Designing a nanobody against a tRNA methyltransferase

The surface this nanobody covers on its target, a tRNA methyltransferase or possibly one domain of it, takes in a short stretch of helix, the neighbouring strands and two loops. The helix and strands offer hydrophobic side chains interspersed with charged ones, and each loop carries an aspartate.

Target sequence: MQSIDLRGVTCPTNFVMAKLKLEDIEVGTTVEFLLDDGEPVKNVPRSLKDEGHKLLGLQERDGYYVLTLEKGAE

Starting nanobody: EVQLVESGGGVVQPGGSLRLSCAASGFTDDLGLMYWYRQAAGIERELIASIIYYDITNYADSVKGRFTISRDNSENTMYLQMNSLRAEDTGLYYCVKRSSAGDPYDEANYVWGQGTLVTVSS

Folding the sequences together gives this model.
Amino acid sequence: MQSIDLRGVTCPTNFVMAKLKLEDIEVGTTVEFLLDDGEPVKNVPRSLKDEGHKLLGLQERDGYYVLTLEKGAE
Amino acid sequence: EVQLVESGGGVVQPGGSLRLSCAASGFTDDLGLMYWYRQAAGIERELIASIIYYDITNYADSVKGRFTISRDNSENTMYLQMNSLRAEDTGLYYCVKRSSAGDPYDEANYVWGQGTLVTVSS
């Protein structure tokens, strides 16, 4: 499972980076994103869901989150 | 003044059910990170359920399949449905809210209710 670390990147750059990484990922593939607490975890998953991806899970860690996402069709 | 008020505790026989409520008031930040903890006599507090952003839920193995956490964002109220209760579920149940932008190790970022007592006995 591919893991993409977006910690330390503010909105909206983190969302743009997530979109770019997902362009090279096959539909149906499960991907993890590491997101900072605060605005990133509140906004990036919503924006990715709006792009057609499926939110499979969200796990709390020590000061950050792991988003599990299924690449959706464009 | 921020406040979490639990209710719904009581005495119930093994195999019974209870529904706990947690009413939140006075918060200026989001209520996206909320938790149920419990504490039996002589034991450290145990995290038993969480409901976080996007209503994603997580459960301790000891309660999974028997307890269901939920919330009503229009009422600022969180619930814990407790089914198939056992003697070991006896304890003080706390509603907890964590600040969305704070250090998770800093106790100042957590607000705790006073707790509601659940007693499972015949």

Residues are numbered sequentially along each chain, without an antibody numbering scheme. Every structure and outcome here comes from computation, not from an assay.

In the starting model, the binder's CDR2 residues Ile52, Tyr53, Tyr54 and Ile56 cover the patch around target Val41, Pro45, Leu55 and Leu58. From CDR1, Asp30 pairs with target Lys42, and Tyr35 hydrogen-bonds to target Glu60. From CDR3, Arg98 forms salt bridges with target Asp37 and Glu60, and Tyr105 meets target Asp62. Each candidate is built on and compared with the reference, the best design so far.

1. Carrying S100I, the binder is predicted to attach less firmly. Its Ser100, in CDR3, only grazes target Asp37, Gly38 and Lys42. With isoleucine there, the complex cannot be modelled reliably, so the contacts leave the loss unexplained. The starting design remains the reference.

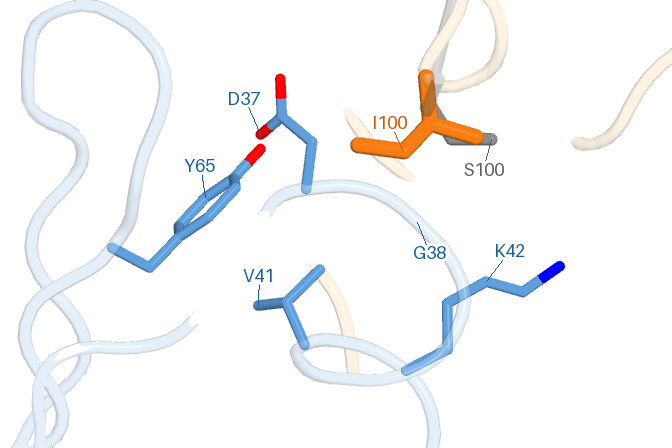
S100I near target Asp37, Gly38, Val41, Lys42 and Tyr65, with the old side chain gray, the new one orange and target residues blue. Only one of the repeated predictions is pictured each time, with dashes for its possible hydrogen bonds; the text counts only contacts that most of the models share.

2. With Y53L in place, the modelled binder falls far short of the reference. Its Tyr53 rests against target Val41, Lys42, Leu58 and Tyr65, whereas the leucine version finds no dependable position on the target. The broad ring may be needed in this particular sequence background, and the change is dropped.

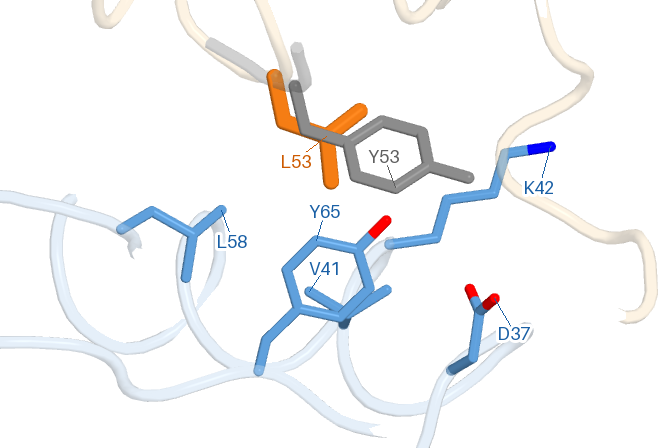
Y53L among target Val41, Lys42, Leu58 and Tyr65.

3. Where Y53V is made, predicted affinity drops steeply. Valine is short and branches close to the backbone, so it probably cannot span the gap from target Val41 to Tyr65 as the tyrosine does. No trustworthy complex emerges, and the reference stands.

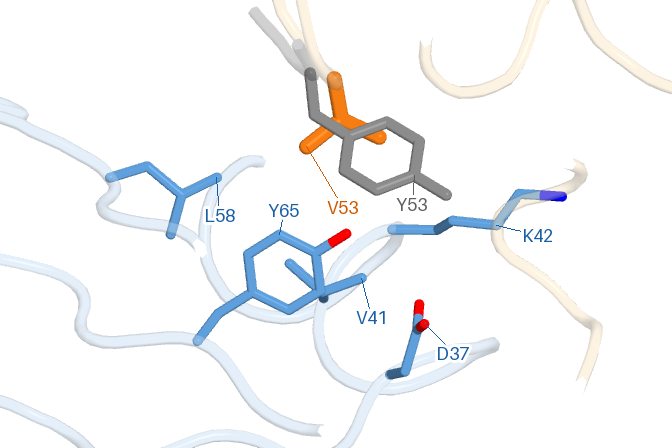
Y53V beside target Val41, Lys42, Leu58 and Tyr65.

4. The I52L substitution is roughly neutral for computed affinity. Either side chain at this CDR2 position lies against target Leu58 and Glu60, as is reasonable for two hydrophobic isomers. Nearby, binder Asn58 gains a hydrogen bond to the backbone of target Leu58, while binder Tyr54 loses its packing against that residue. The reference keeps Ile52.

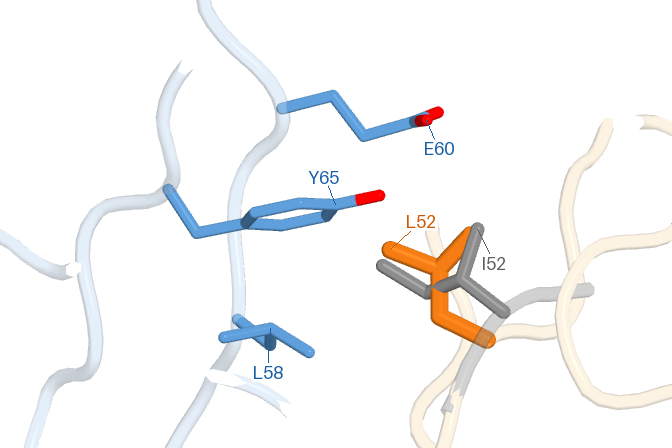
I52L with target Leu58, Glu60 and Tyr65.

5. In this binder, D30Q+R98L+Y105H sharply reduces predicted binding. The changes remove the charges that pair binder Asp30 with target Lys42 and binder Arg98 with target Asp37 and Glu60, and they replace the tyrosine bonded to target Asp62. Lost charge pairing is a plausible cause, but the new placement is uncertain and no single change can be blamed. None is kept.

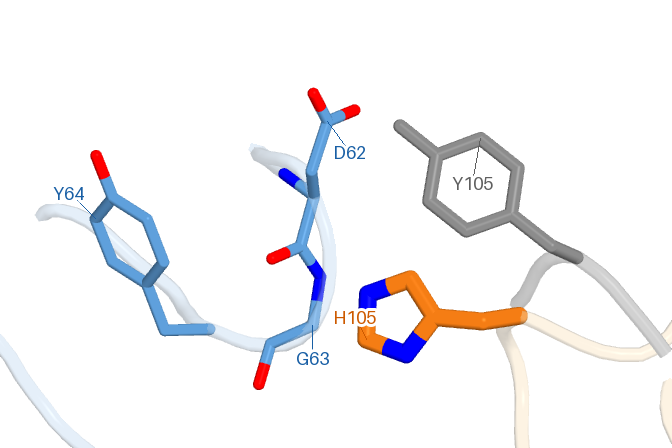
Y105H near target Asp62, Gly63 and Tyr64, with the candidate overlaid on the reference's pose.

6. Carrying Y35N, the binder is expected to hold the target far less firmly. Its Tyr35 both leans on target Glu60 and hydrogen-bonds to it. Asparagine can also donate a hydrogen bond but is probably too short to reach, though there is no reliable model to confirm this. Tyr35 stays.

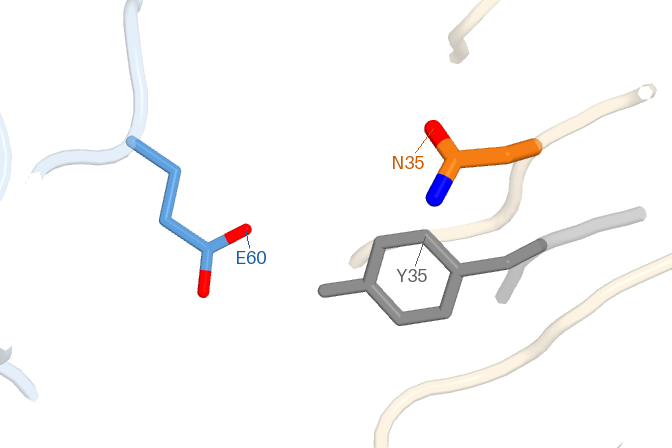
Y35N opposite target Glu60.

7. With L33N+I56F+S100I in place, the binder is predicted to outbind the reference. In CDR1, Leu33 only skims target Glu60 and Tyr65, whereas Asn33 hydrogen-bonds to that tyrosine. In CDR2, Phe56 keeps isoleucine's contacts with target Gly57 and Leu58 and extends along the strand to Leu55 and Leu56. Glycine leaves a strand's backbone exposed, which can suit a flat ring. Binder Ile100 makes no lasting contact.

Elsewhere, binder Ile52 shifts from target Glu60 to Tyr65, and binder Asn58 bonds to the backbone of target Leu58. The binder gives up its Asp30 salt bridge and the bond from Tyr54 to the backbone of target Val41. The new contacts suggest that positions 33 and 56 help, but their shares cannot be separated. All three changes enter the new reference.

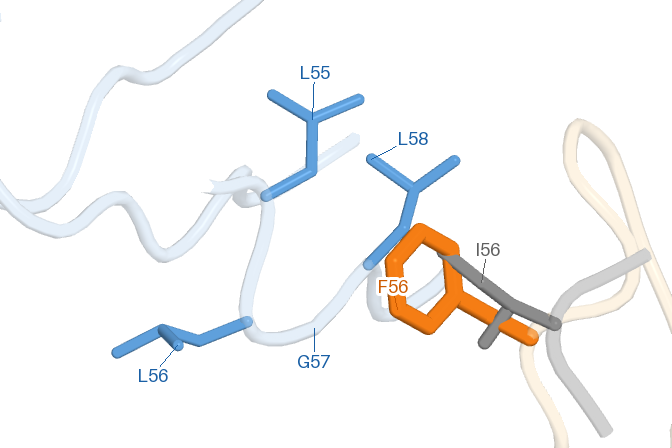
I56F along target Leu55, Leu56, Gly57 and Leu58.

8. Where Y53M+F56H+R98Y is introduced, computed affinity plunges. In the reference, binder Tyr53 and Phe56 cover the helix and strand, while Arg98 pairs with target Asp37 and Glu60 and also bonds to target Tyr65. Tyrosine cannot replace that positive charge, and histidine is more polar than phenylalanine. Either could matter, as could losing the ring at 53, but the candidate has no well-defined placement. It is set aside.

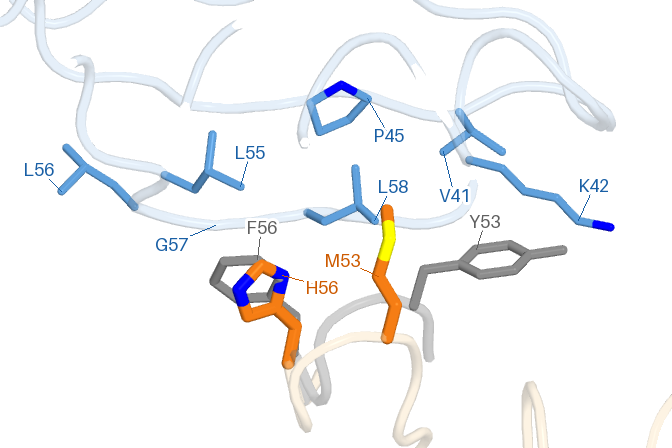
Y53M and F56H overlaid on the reference's pose, near target Val41, Lys42, Pro45 and Leu55 through Leu58.

9. The I52L substitution, made on the current reference, leaves predicted affinity about the same. Binder Ile52 touches target Leu58 and Tyr65, while leucine touches target Leu58 and Gln59. The contact with Leu58 survives the swap in both backgrounds, which may explain the tolerance. Ile52 is retained.

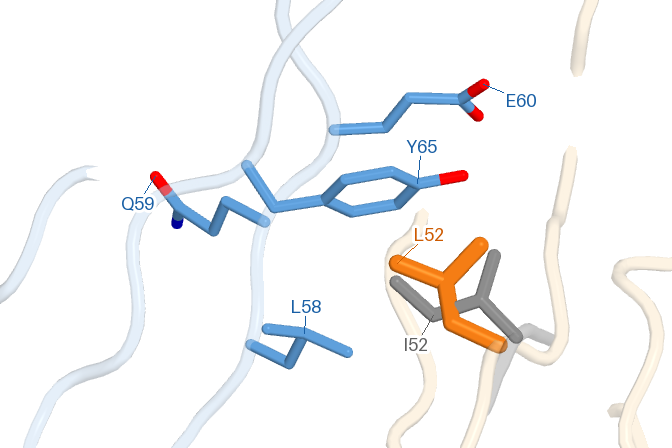
I52L beside target Leu58, Gln59, Glu60 and Tyr65.

10. In this binder, I52A+Y53A+Y54R greatly weakens modelled binding. The alanines remove most of the bulk that meets target Val41, Lys42, Leu58 and Tyr65. Binder Tyr54 lies on target Pro45 and Arg46 and bonds to the helix backbone at Lys42 and Arg46, so arginine would bring positive charge to an already basic spot. Lost packing and repulsion are both possible, though no credible complex is available to distinguish them. The reference is unchanged.

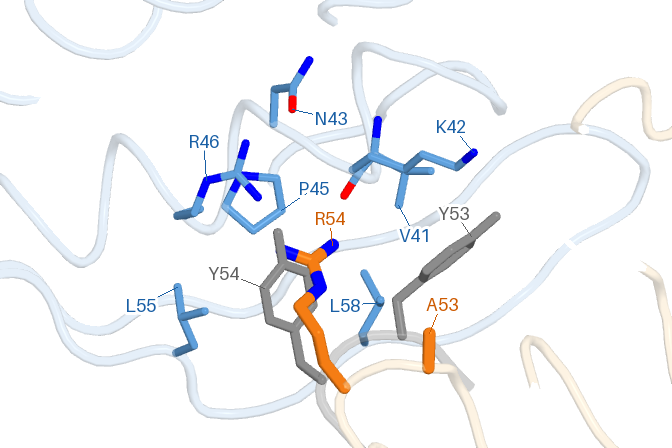
Y54R and Y53A overlaid on the reference's pose, near target Val41, Lys42, Pro45, Arg46, Leu55 and Leu58.

11. Carrying I52R+Y53W+F56Y, the binder is predicted to attach much less firmly. All three CDR2 side chains grow: a charged one replaces the isoleucine on target Leu58, a larger ring faces target Val41 and Lys42, and a hydroxyl is added over the strand. Crowding or buried charge may be responsible, but the binder cannot be placed with confidence. The changes are discarded.

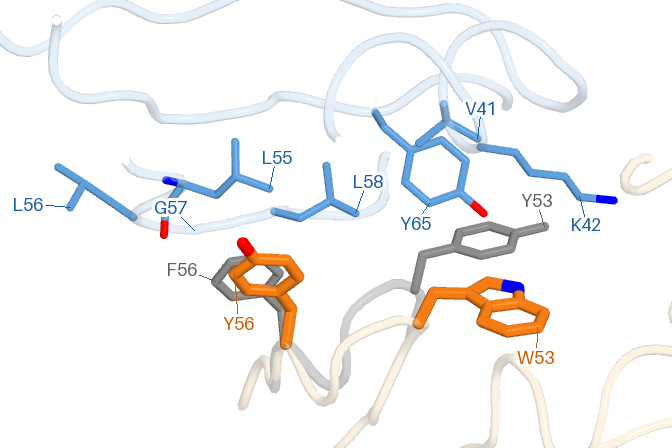
Y53W and F56Y overlaid on the reference's pose, with target Val41, Lys42, Leu55 through Leu58 and Tyr65.

12. With I52L+F56I+Y105G in place, the modelled binder underperforms the reference. Its Leu52 keeps target Leu58 but not Tyr65, and its Ile56 no longer reaches target Leu55 and Leu56. Glycine at 105 forfeits the tyrosine's packing and hydrogen bond at target Gly63, and binder Arg98 loses its salt bridge to target Glu60. Since I52L alone is neutral, the smaller residues at 56 and 105 are the likelier causes. The reference stands.

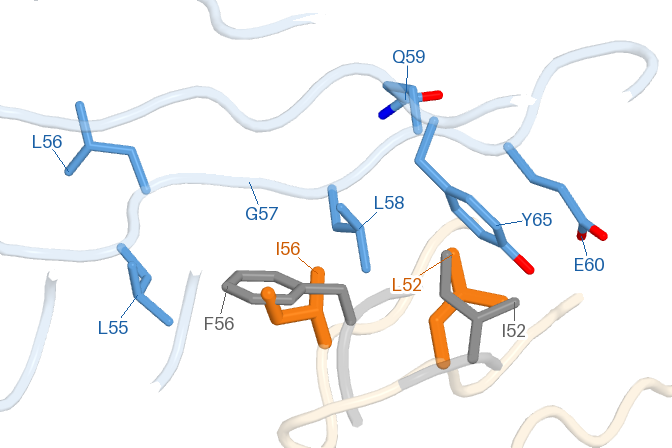
F56I and I52L with target Leu55 through Glu60 and Tyr65.

13. Where Y53L+F56I+I100P is introduced, expected affinity falls a long way. The binder loses two rings at once, one against target Val41, Lys42 and Tyr65 and the other along the strand. Its Ile100 has no stable contact to lose, but proline could constrain the CDR3 backbone. Without a dependable complex the cause stays open, and nothing is carried forward.

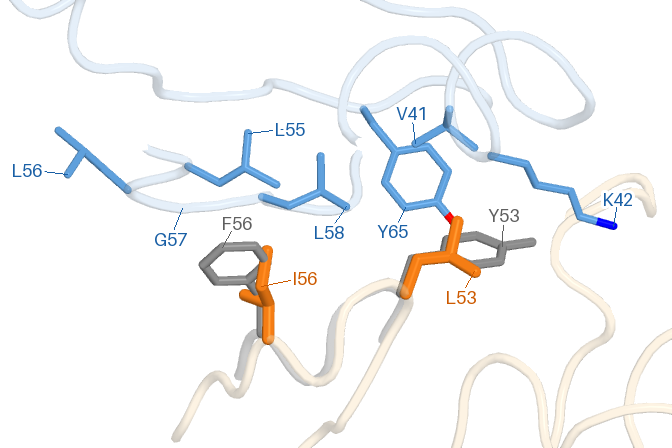
Y53L and F56I near target Val41, Lys42, Leu55 through Leu58 and Tyr65.

14. The Y53L substitution, alone on this reference, enhances predicted affinity. Leucine keeps the contacts with target Val41 and Lys42 and releases Tyr65. Meanwhile CDR3 engages: binder Ile100 settles against target Lys42, and the backbone of binder Gly102 bonds to target Asp37. The same change is very damaging in candidate 2, so its effect depends on the three changes adopted since. Perhaps binder Asn33, by holding target Tyr65, makes the ring dispensable. This candidate becomes the reference.

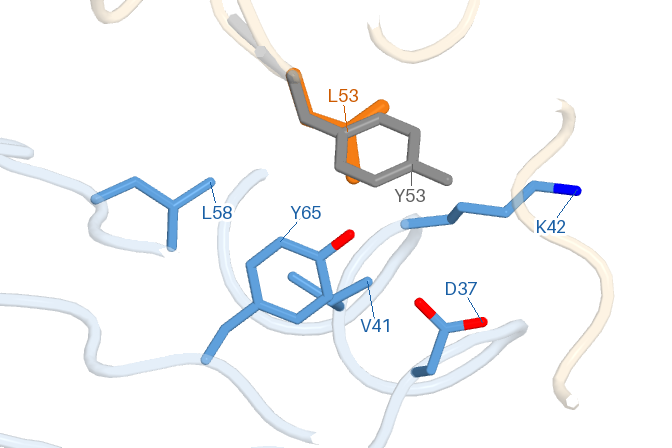
Y53L with target Asp37, Val41, Lys42, Leu58 and Tyr65.

15. In this binder, A101T boosts computed binding. Alanine and threonine at this CDR3 position both merely brush target Asp37 and Gly38, so direct contacts do not explain the gain. An effect of the branched side chain on loop shape is one possibility. Thr101 joins the reference.

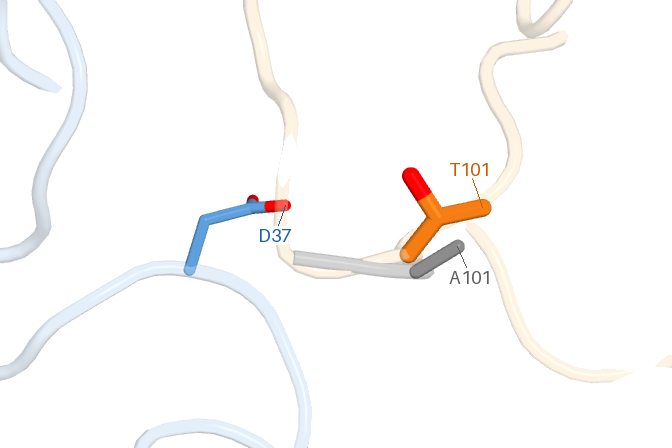
A101T next to target Asp37.

16. Carrying I100D, the binder is expected to attach less firmly. In the reference, its Ile100 nestles against target Gly38 and Lys42 and bonds to that lysine through its own backbone. Aspartate hardly meets the lysine, despite their opposite charges. Binder Leu53 also loses target Lys42, and binder Gly102 and Pro104 lose target Asp37. In this background, nonpolar packing against the lysine seems to seat the loop, and Ile100 stays.

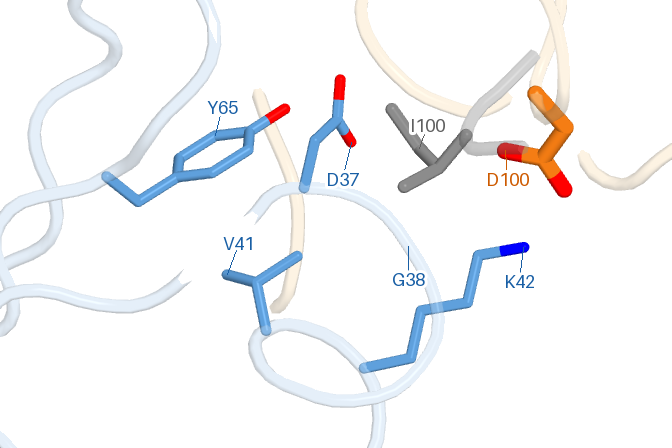
I100D among target Asp37, Gly38, Val41, Lys42 and Tyr65.

17. With N33G in place, the binder is predicted to trail the reference by a wide margin. Its Asn33 hydrogen-bonds to both target Glu60 and Tyr65, while glycine holds on to neither. Binder Ile100 also moves from target Lys42 to Val41, and binder Gly102 loses its bond to target Asp37, although binder Ile52 gains contact with target Tyr65. The asparagine may therefore help position CDR3 as well as making its own bonds. The change is rejected.

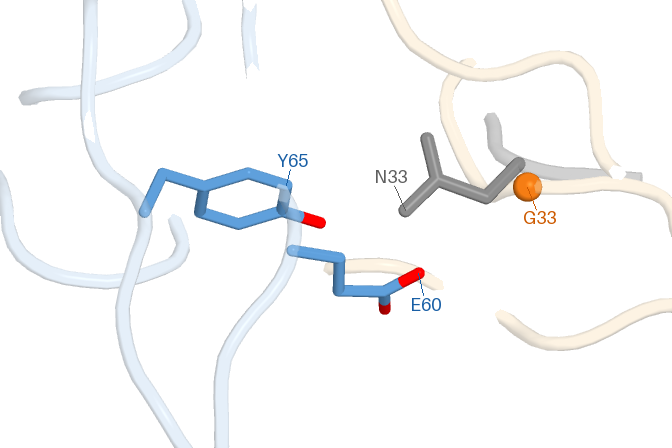
N33G facing target Glu60 and Tyr65.

The best design overall is candidate 15, which carries L33N+Y53L+I56F+S100I+A101T. It is predicted to bind far better than the starting nanobody, and its interface is modelled with confidence.

Final nanobody: EVQLVESGGGVVQPGGSLRLSCAASGFTDDLGNMYWYRQAAGIERELIASIILYDFTNYADSVKGRFTISRDNSENTMYLQMNSLRAEDTGLYYCVKRSITGDPYDEANYVWGQGTLVTVSS

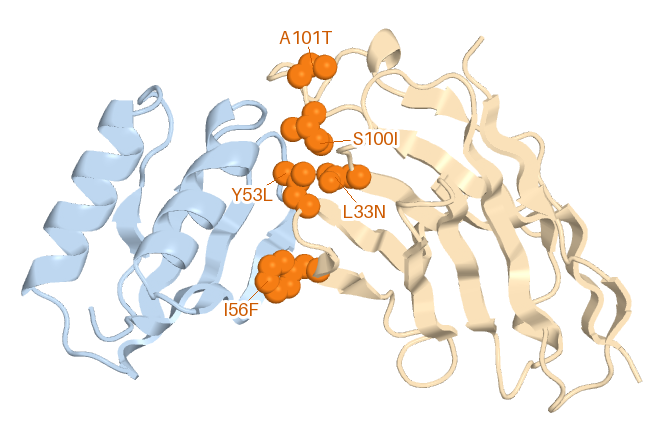
The whole final complex, with the target pale blue, the binder pale orange and the side chains that differ from the start as orange spheres.

Against this target, the predictions favor a hydrophobic CDR2 over the helix and strand. Binder position 52 accepts isoleucine or leucine on target Leu58. Binder Tyr54 lies on target Pro45, Arg46 and Leu55 while bonding to the helix backbone, and binder Phe56 covers target Leu55 through Leu58, although neither position is varied alone. At binder position 53, facing target Val41 and Lys42, the preference depends on context: tyrosine in the starting sequence, leucine once Asn33, Phe56 and Ile100 are present.

Around the acidic residues, the predictions favor hydrogen-bond donors and a positive charge. Binder Asn33, Tyr35 and Arg98 converge on target Glu60, with the arginine also pairing with target Asp37. Single changes support the first two, while the case for Arg98 rests on contacts and combined changes. Further along CDR3, the favored arrangement has nonpolar Ile100 on target Lys42, threonine at 101, Gly102 and Pro104 against target Asp37, and Tyr105 on target Asp62 and Gly63.

The predictions disfavor shortening the binder's Asn33 or Tyr35 and placing aspartate at 100. They also disfavor combinations that remove Arg98, put arginine into the hydrophobic part of CDR2, or shrink several packing side chains together.